# Antibody mutations against a cupin domain-containing protein

The target was a cupin domain-containing protein from Lactobacillaceae: MRLDLKNLINYHDEQISSRFLSDKIGTSAPLTLYAFAANETISNEVSQLQKVFMVLEGQLQVSYATTEREEIATAGELIIVPANEAHNLKALTPCKYFQLELPSNN

The starting antibody Fv, numbered sequentially along each chain, was: VH: EVQLVQSGAEVKKPGESLRISCKGSGYKFNDYYIEWVRQMPGKGLEWMGDIDVQLEKATYSPSFQGHVTISADKSISTAYLQWSSLKASDTAMYYCARSDEPSFLIMVYWGQGTLVTVSS VL: DIVMTQTPLSLPVTPGEPASISCKSSQSLGPHFGNKIPLTWYLQKPGQSPQLLIYWASTRASGVPDRFSGSGSGTDFTLKISRVEAEDVGVYYCQNSQYGRKTFGQGTKLEIK

Predicted structure:
Amino acid sequence: MRLDLKNLINYHDEQISSRFLSDKIGTSAPLTLYAFAANETISNEVSQLQKVFMVLEGQLQVSYATTEREEIATAGELIIVPANEAHNLKALTPCKYFQLELPSNN
Amino acid sequence: EVQLVQSGAEVKKPGESLRISCKGSGYKFNDYYIEWVRQMPGKGLEWMGDIDVQLEKATYSPSFQGHVTISADKSISTAYLQWSSLKASDTAMYYCARSDEPSFLIMVYWGQGTLVTVSS
Amino acid sequence: DIVMTQTPLSLPVTPGEPASISCKSSQSLGPHFGNKIPLTWYLQKPGQSPQLLIYWASTRASGVPDRFSGSGSGTDFTLKISRVEAEDVGVYYCQNSQYGRKTFGQGTKLEIK
Repeated sequence: MRLDLKNLINYHDEQISSRFLSDKIGTSAPLTLYAFAANETISNEVSQLQKVFMVLEGQLQVSYATTEREEIATAGELIIVPANEAHNLKALTPCKYFQLELPSNN
Repeated sequence: EVQLVQSGAEVKKPGESLRISCKGSGYKFNDYYIEWVRQMPGKGLEWMGDIDVQLEKATYSPSFQGHVTISADKSISTAYLQWSSLKASDTAMYYCARSDEPSFLIMVYWGQGTLVTVSS
Repeated sequence: DIVMTQTPLSLPVTPGEPASISCKSSQSLGPHFGNKIPLTWYLQKPGQSPQLLIYWASTRASGVPDRFSGSGSGTDFTLKISRVEAEDVGVYYCQNSQYGRKTFGQGTKLEIK
């Protein structure tokens, strides 16, 4: 199966769009596709699973309250957030990415 | 104007096959999910499953897995709900609905319903 | 897999009086993302298809009067009607949609007494 991920989700003005793919494609790990309008944010996220954010287009900022650091990824780059690490997301430009949640080896 | 128009009422016997339809208009049909919801006479709503029309991939409620088939024909903007062998307990009203962006979790537009009666 | 339980199942109300409907989930409904809890309320008026009332637990759909409000988190959710009108008669359903899988409550039939 080949998926054209950027064309499976659309931007909405001043909103965050999401598309949960796992059940449709048969993956056991939660896989969600996101599209953020510019400057949209998600705050105070935490998961018992490791999160992988794979950027498809635009600029995604991930920031961490406990370490006061931030990371910015663009197309072809990914950011890995450890399990139980509180984080925030911000689209610096209109941004599409997918998110995987995986068991950590730690 | 977004519309979902379902096929007409059906009267069938147990063991017969049936396919009912839901035709979408006024929007880009392939960009959305179509949900199927059963309502047995005098009972509440039950989610049967949905189809990601773009991917042509269906998800089923455990209660309906293996009992029905959900499909779509992109070329005519139509989703289908299908039984290979009807049972009397399949007598119900069947609704289609479009779950909207931004999340595909919320059924905003509903069809008018298709009444299916299965009796000997 | 998540069971949604509504109370009461039948709700006779005098016009102009408030109404309250409870919806409880068998598991905590965590946010889909941010503060967006995947809990939706629908109304099915007599002889009609269901219509959207409230989504994300507390956001009114377009065209829904402000006498309708939703609240709750975790396992406990409430739909309130501040002053019931005759047009509010019908069956109210809550719906979970966590992880893209949907389940409805049993429905609450609101009627004028």

All structures and binding effects here are model predictions, and experiments might show otherwise.

## Light p.Gly34Thr

The first mutant replaced light Gly34 in CDR-L1, whose backbone hydrogen-bonded to target Glu45. The model predicted impaired binding. Threonine only grazed target Ile16 and Ser18, while light His32 lost its bond to Ser18 and light Phe33 left Ile16 and Ile42 for Phe20. A β-branched residue probably strained the loop.

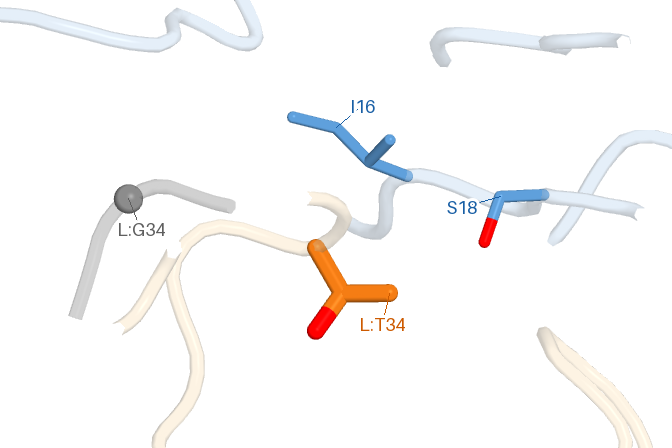
Light p.Gly34Thr near target Ile16 and Ser18, with the old binder overlaid on the new pose, the old side chain gray, the new orange and the target blue. Only one of the repeated predictions is pictured each time, with dashes for its possible hydrogen bonds; only those that persist from model to model count as bonds in the text.

## Light p.Phe33Trp

Light Phe33 rested against target Ile16, Tyr34 and Ile42. Compared with the working design, the tryptophan mutant ranked lower for predicted binding. It kept both isoleucines but lost Tyr34, suggesting that the larger ring fitted this hydrophobic patch less well.

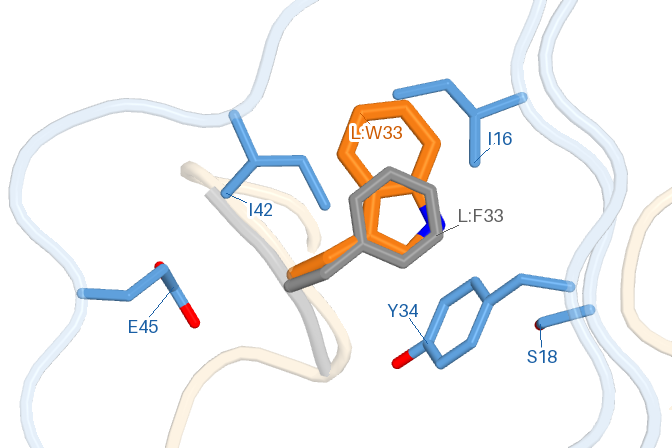
Light p.Phe33Trp among target Ile16, Tyr34 and Ile42.

## Heavy p.Asp50Glu

Heavy Asp50 in CDR-H2 formed a salt bridge with target Lys24. With glutamate, the binder was predicted to hold the target about as firmly. The bridge survived, so charge seemed to matter more than length here. The mutation was not carried forward.

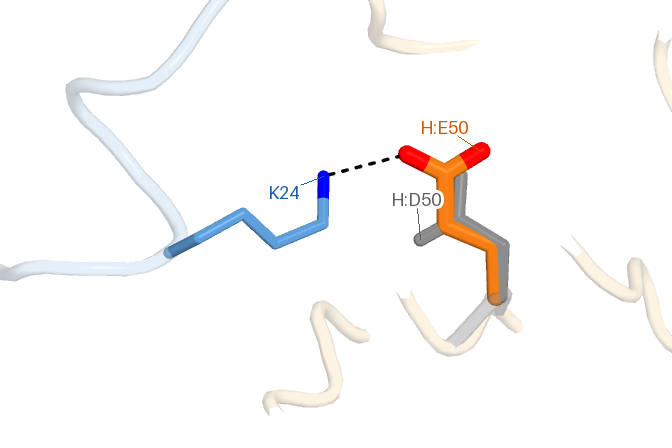
Heavy p.Asp50Glu beside target Lys24.

## Heavy p.Glu101Lys + p.Pro102Arg

In CDR-H3, heavy Glu101 hydrogen-bonded to target Asn10 and His12, while heavy Pro102 touched Ser17 and paired its backbone with that of Ser18. The double change hurt predicted binding. Arginine kept those contacts and added target Gln15, but lysine lost Asn10. That loss or the added positive charge may have been responsible.

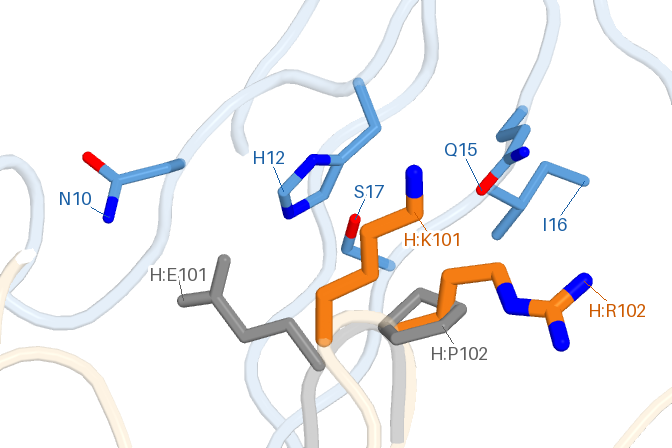
Heavy p.Glu101Lys + p.Pro102Arg near target Asn10, His12, Gln15 and Ser17.

## Heavy p.Lys57Tyr + p.Glu101Asn

Heavy Lys57 in CDR-H2 lay against target Met1 and Lys24, and heavy Glu101 engaged Asn10 and His12. The mutant was predicted to bind far less readily. Asparagine found no stable partner, and tyrosine bonded to the backbone of target Asp23 and Lys24. The binder shifted, detaching heavy Tyr33, Asp50 and Asp52 from Lys24, which probably outweighed the new bonds.

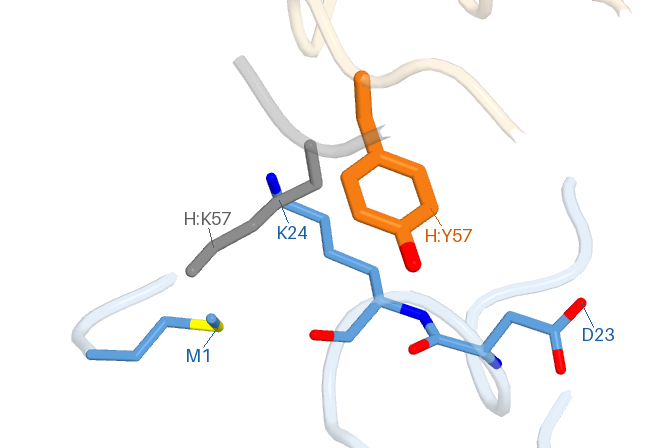
Heavy p.Lys57Tyr near target Met1, Asp23 and Lys24.

## Heavy p.Asp52Glu

Heavy Asp52 in CDR-H2 made a salt bridge with target Arg19 and touched Lys24. Modelling of the glutamate mutant indicated impaired binding. Both interactions persisted, so the contacts did not explain the decline, though a longer, more flexible side chain can cost more to immobilize.

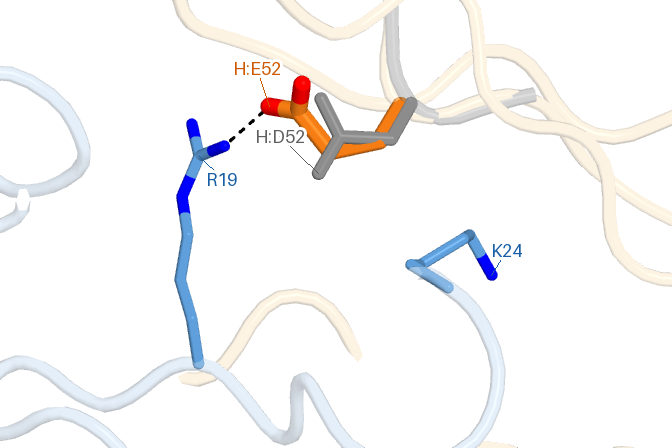
Heavy p.Asp52Glu beside target Arg19 and Lys24.

## Heavy p.Asp31Leu + p.Asp50Trp

Heavy Asp31 in CDR-H1 only brushed target Asn10, whereas heavy Asp50 paired with Lys24. This mutant ranked far below the working design for predicted binding, and it could not be placed reliably on the target. Exchanging a salt bridge for a bulky ring was a plausible cause, but neither mutation was tested alone.

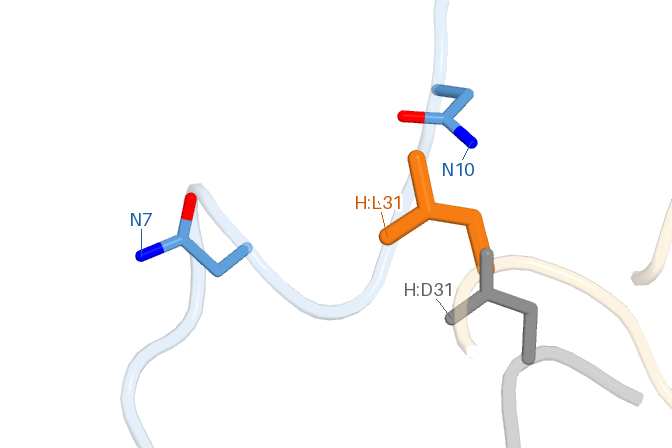
Heavy p.Asp31Leu, with target Asn7 and Asn10.

## Heavy p.Ser103Asn + light p.Gly34Ser

Heavy Ser103 in CDR-H3 made marginal contact with target Ser18, and the light Gly34 backbone bonded to Glu45. With both mutations, the predicted hold was about as firm, and neither was kept. Asparagine hydrogen-bonded to target Ser18 and the Ile16 backbone, and serine to the backbone of Thr41 and Ser43. These bonds may merely have replaced bonds to water and Glu45.

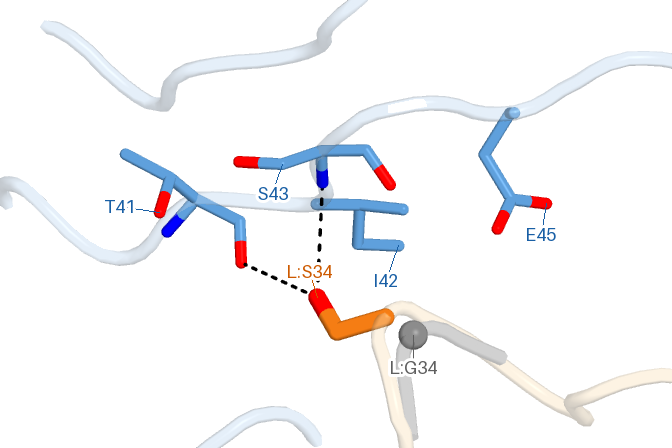
Light p.Gly34Ser near target Thr41, Ser43 and Glu45.

## Heavy p.Glu101Leu

This mutant changed only heavy Glu101, the partner of target Asn10 and His12. The change was predicted to hurt binding. Leucine still leaned on His12 but made no hydrogen bonds. Together with the lysine and asparagine mutants, this suggested a preference for a long, acidic side chain.

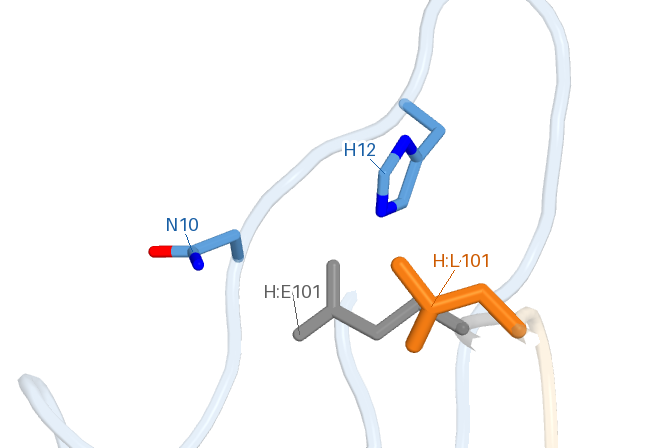
Heavy p.Glu101Leu near target Asn10 and His12.

## Heavy p.Lys57Trp

Heavy Lys57, which touched target Met1 and Lys24, became tryptophan. In the model, the binder now bound less readily. The ring met target Leu8, Leu21 and Lys24, but the binder moved, and heavy Tyr33, Asp50 and Asp52 again lost Lys24. Both aromatic replacements thus appeared to disrupt the cluster around that lysine.

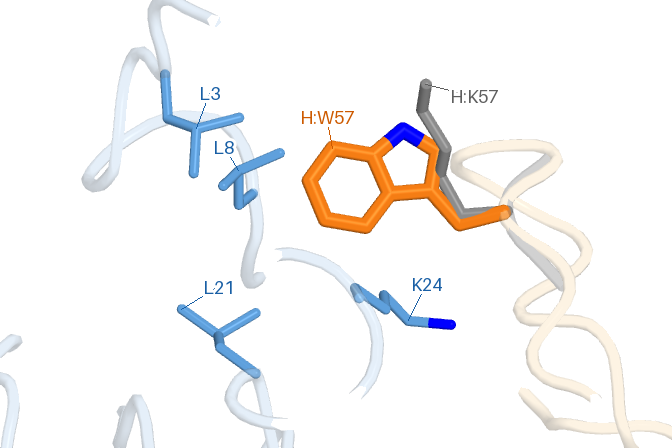
Heavy p.Lys57Trp near target Leu8, Leu21 and Lys24, with the old binder overlaid on the new pose.

## Heavy p.Pro102Ile + light p.Phe33Tyr

Heavy Pro102 contacted target Ser17 and the Ser18 backbone, while light Phe33 lay on Ile16, Tyr34 and Ile42. The model predicted improved binding, and this mutant became the working design. Isoleucine kept the backbone pairing and traded Ser17 for His12. Tyrosine preserved the ring's contacts and added a hydrogen bond to the Ile16 backbone. Either mutation could have supplied the gain.

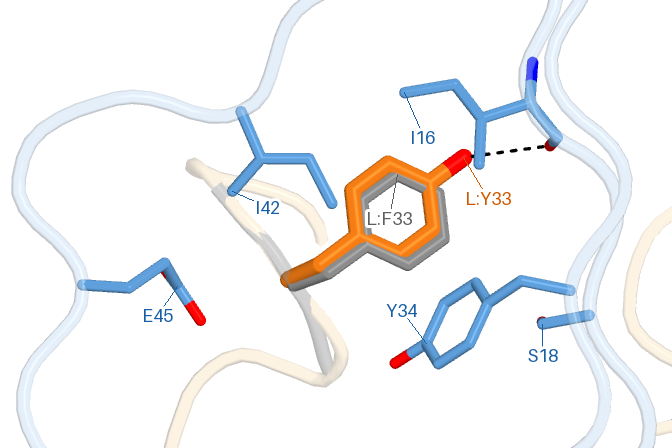
Light p.Phe33Tyr among target Ile16, Tyr34 and Ile42.

## Heavy p.Thr59Asn

Heavy Thr59 in CDR-H2 touched target Asp23 and Lys24 and hydrogen-bonded to the latter. Against the new working design, the asparagine mutant ranked lower for predicted binding. It still touched Lys24 but lost the bond and Asp23, suggesting that a short hydroxyl side chain was better placed than an amide.

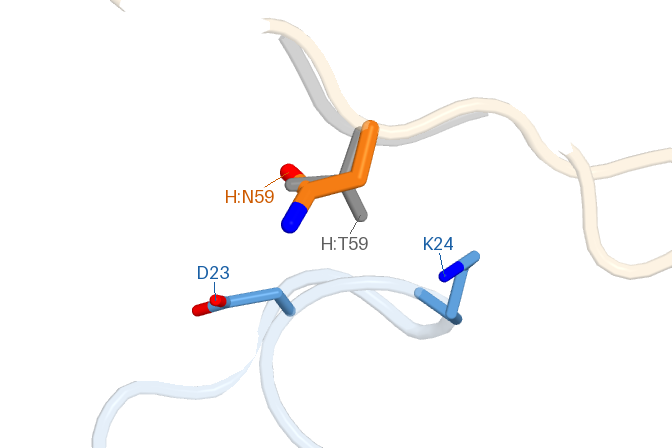
Heavy p.Thr59Asn beside target Asp23 and Lys24.

## Heavy p.Tyr33Arg + p.Thr59Ser

Heavy Tyr33 in CDR-H1 bonded to the target Phe20 backbone and flanked Lys24, which heavy Thr59 also held. With these mutations, the binder was predicted to hold the target less firmly. Serine kept the Lys24 bond, and arginine gained a salt bridge to target Asp23. However, arginine sat near the positive Lys24, and heavy Asp50 near the negative Asp23. These repulsions, along with lost CDR-L1 bonds to Ile16 and Ser18, probably outweighed the bridge.

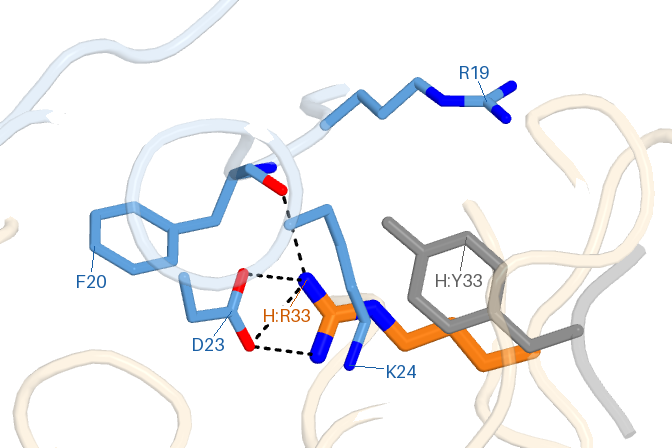
Heavy p.Tyr33Arg near target Phe20, Asp23 and Lys24.

## Heavy p.Ile102Lys

Heavy Ile102 rested on target His12 and paired with the Ser18 backbone. The change to lysine hurt predicted binding. Lysine touched only target Gln15, the backbone pairing vanished, and the binder shifted, pulling heavy Phe104 off Arg19. As the earlier arginine mutant also hinted, a long cation seemed to suit this position poorly.

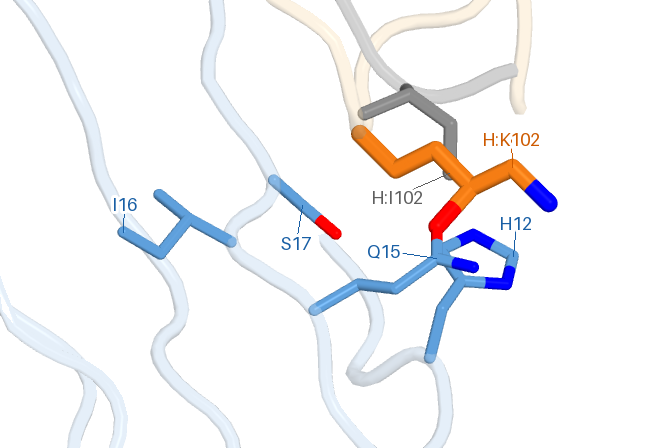
Heavy p.Ile102Lys near target His12 and Gln15.

## Heavy p.Leu105Phe + light p.Tyr33Leu

Heavy Leu105 in CDR-H3 touched target Phe20, and light Tyr33 engaged Ile16, Tyr34 and Ile42. The mutant was expected to bind far less readily, and no dependable binding arrangement emerged. Crowding near Phe20 or loss of the light-chain ring might have been the cause, but the two could not be separated.

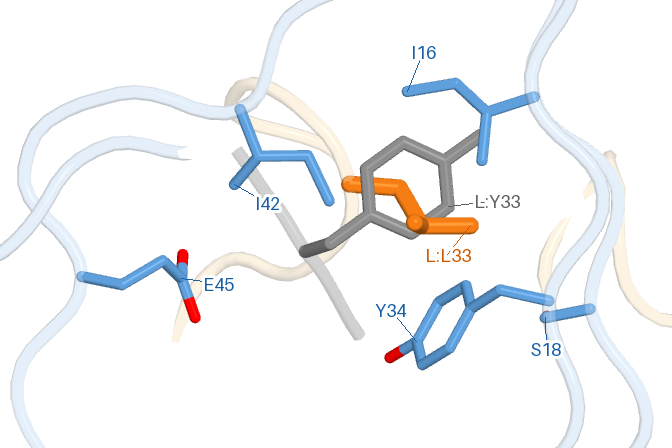
Light p.Tyr33Leu, with target Ile16, Tyr34 and Ile42.

## Heavy p.Phe104Glu + light p.His32Glu

Heavy Phe104 in CDR-H3 lay against target Arg19, while light His32 in CDR-L1 bonded to Ser18 and touched Phe20. The computed result was impaired binding. Heavy Glu104 touched Arg19 without forming a salt bridge, light Glu32 had no lasting contact, and light Tyr33 left Ile16 and Ile42. Both new charges apparently went without a partner.

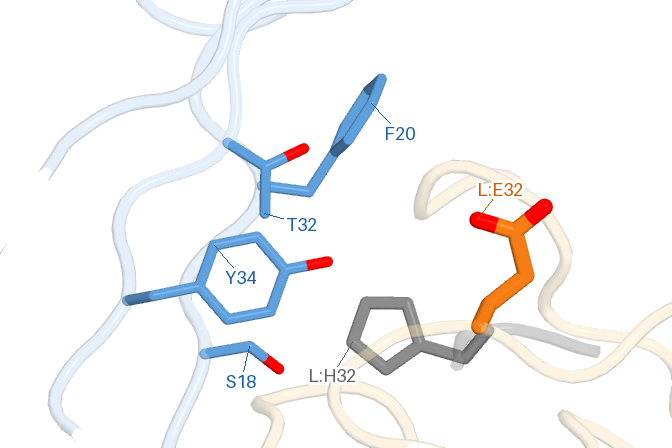
Light p.His32Glu near target Ser18 and Phe20.

## Light p.His32Asn

Here light His32, the neighbor of target Ser18 and Phe20, changed alone. The mutant ranked above the working design for predicted binding and replaced it. Like glutamate, asparagine made no lasting contact, and light Tyr33 left Ile16 and Ile42. This time, however, light Asn35 touched Ile42 and bonded to the Thr41 backbone, while light Lys36 bonded to the Ile16 backbone. The small, neutral residue probably let the loop settle into a better arrangement.

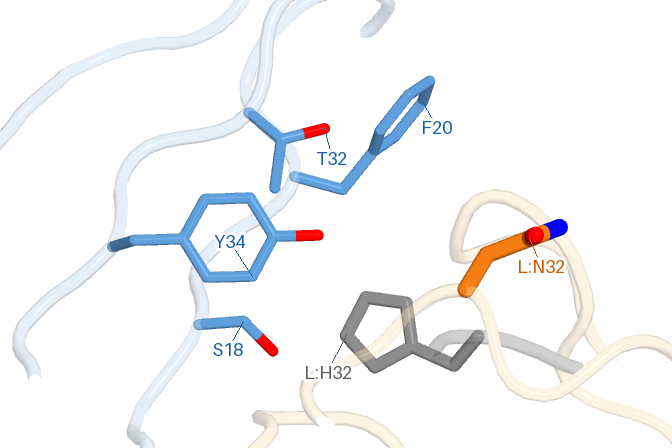
Light p.His32Asn near target Ser18 and Phe20.

## Heavy p.Asp52Tyr

Heavy Asp52 still paired with target Arg19 and touched Lys24. With tyrosine, the predicted hold was far weaker, and the model found no trustworthy placement for the binder. A bulky, neutral ring presumably could not replace a compact acid between these basic residues.

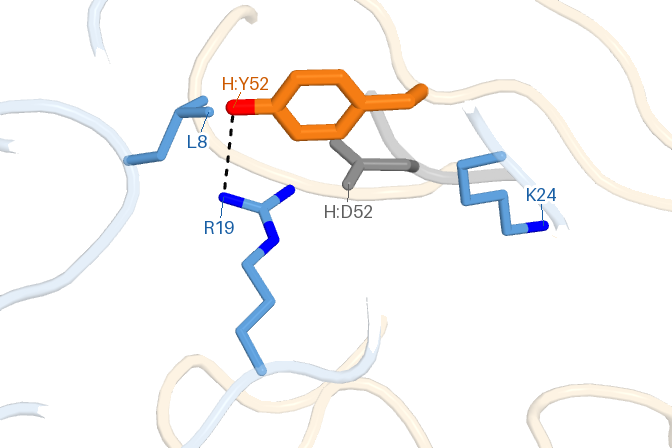
Heavy p.Asp52Tyr, with target Arg19 and Lys24.

## The resulting design

The best design carried heavy p.Pro102Ile and light p.His32Asn + p.Phe33Tyr. Its predicted binding ranked far above that of the starting design, and its interface was modelled with confidence.

Its sequence was: VH: EVQLVQSGAEVKKPGESLRISCKGSGYKFNDYYIEWVRQMPGKGLEWMGDIDVQLEKATYSPSFQGHVTISADKSISTAYLQWSSLKASDTAMYYCARSDEISFLIMVYWGQGTLVTVSS VL: DIVMTQTPLSLPVTPGEPASISCKSSQSLGPNYGNKIPLTWYLQKPGQSPQLLIYWASTRASGVPDRFSGSGSGTDFTLKISRVEAEDVGVYYCQNSQYGRKTFGQGTKLEIK

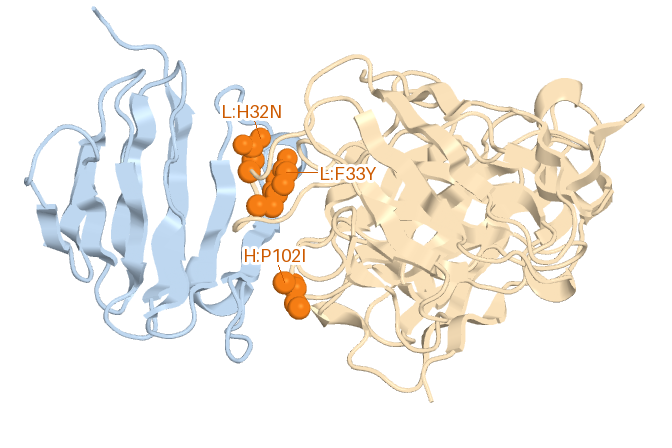
The final complex, with the target pale blue, the binder pale orange and the side chains that differ from the start as orange spheres.

## What the predictions favored

The predictions favored acidic partners for target Lys24 and Arg19: aspartate or glutamate at heavy 50, and specifically aspartate at heavy 52. Around Lys24, they preferred to keep heavy Tyr33, Lys57 and Thr59. Light Arg101 paired with target Asp23, and heavy Gln54 and Leu55 covered Leu8, although these binder positions were never varied.

In CDR-H3, the favored arrangement had glutamate at heavy 101 beside target His12, an uncharged isoleucine at 102 with its backbone paired to Ser18, and Phe104 against Arg19.

On the light chain, Tyr99 covered target Phe20. In CDR-L1, the predictions favored a small, neutral residue at 32, with Asn35 and Lys36 bonding to the target backbone. Light Tyr33 no longer appeared among the final contacts, so its contribution remained uncertain.

Predicted binding suffered in mutants with aromatic rings at heavy 50, 52 or 57, positive charges at heavy 33, 101 or 102, tryptophan at light 33 or threonine at light 34, though several of these were tested only in pairs. New contacts did not compensate when the cluster around target Lys24 came apart.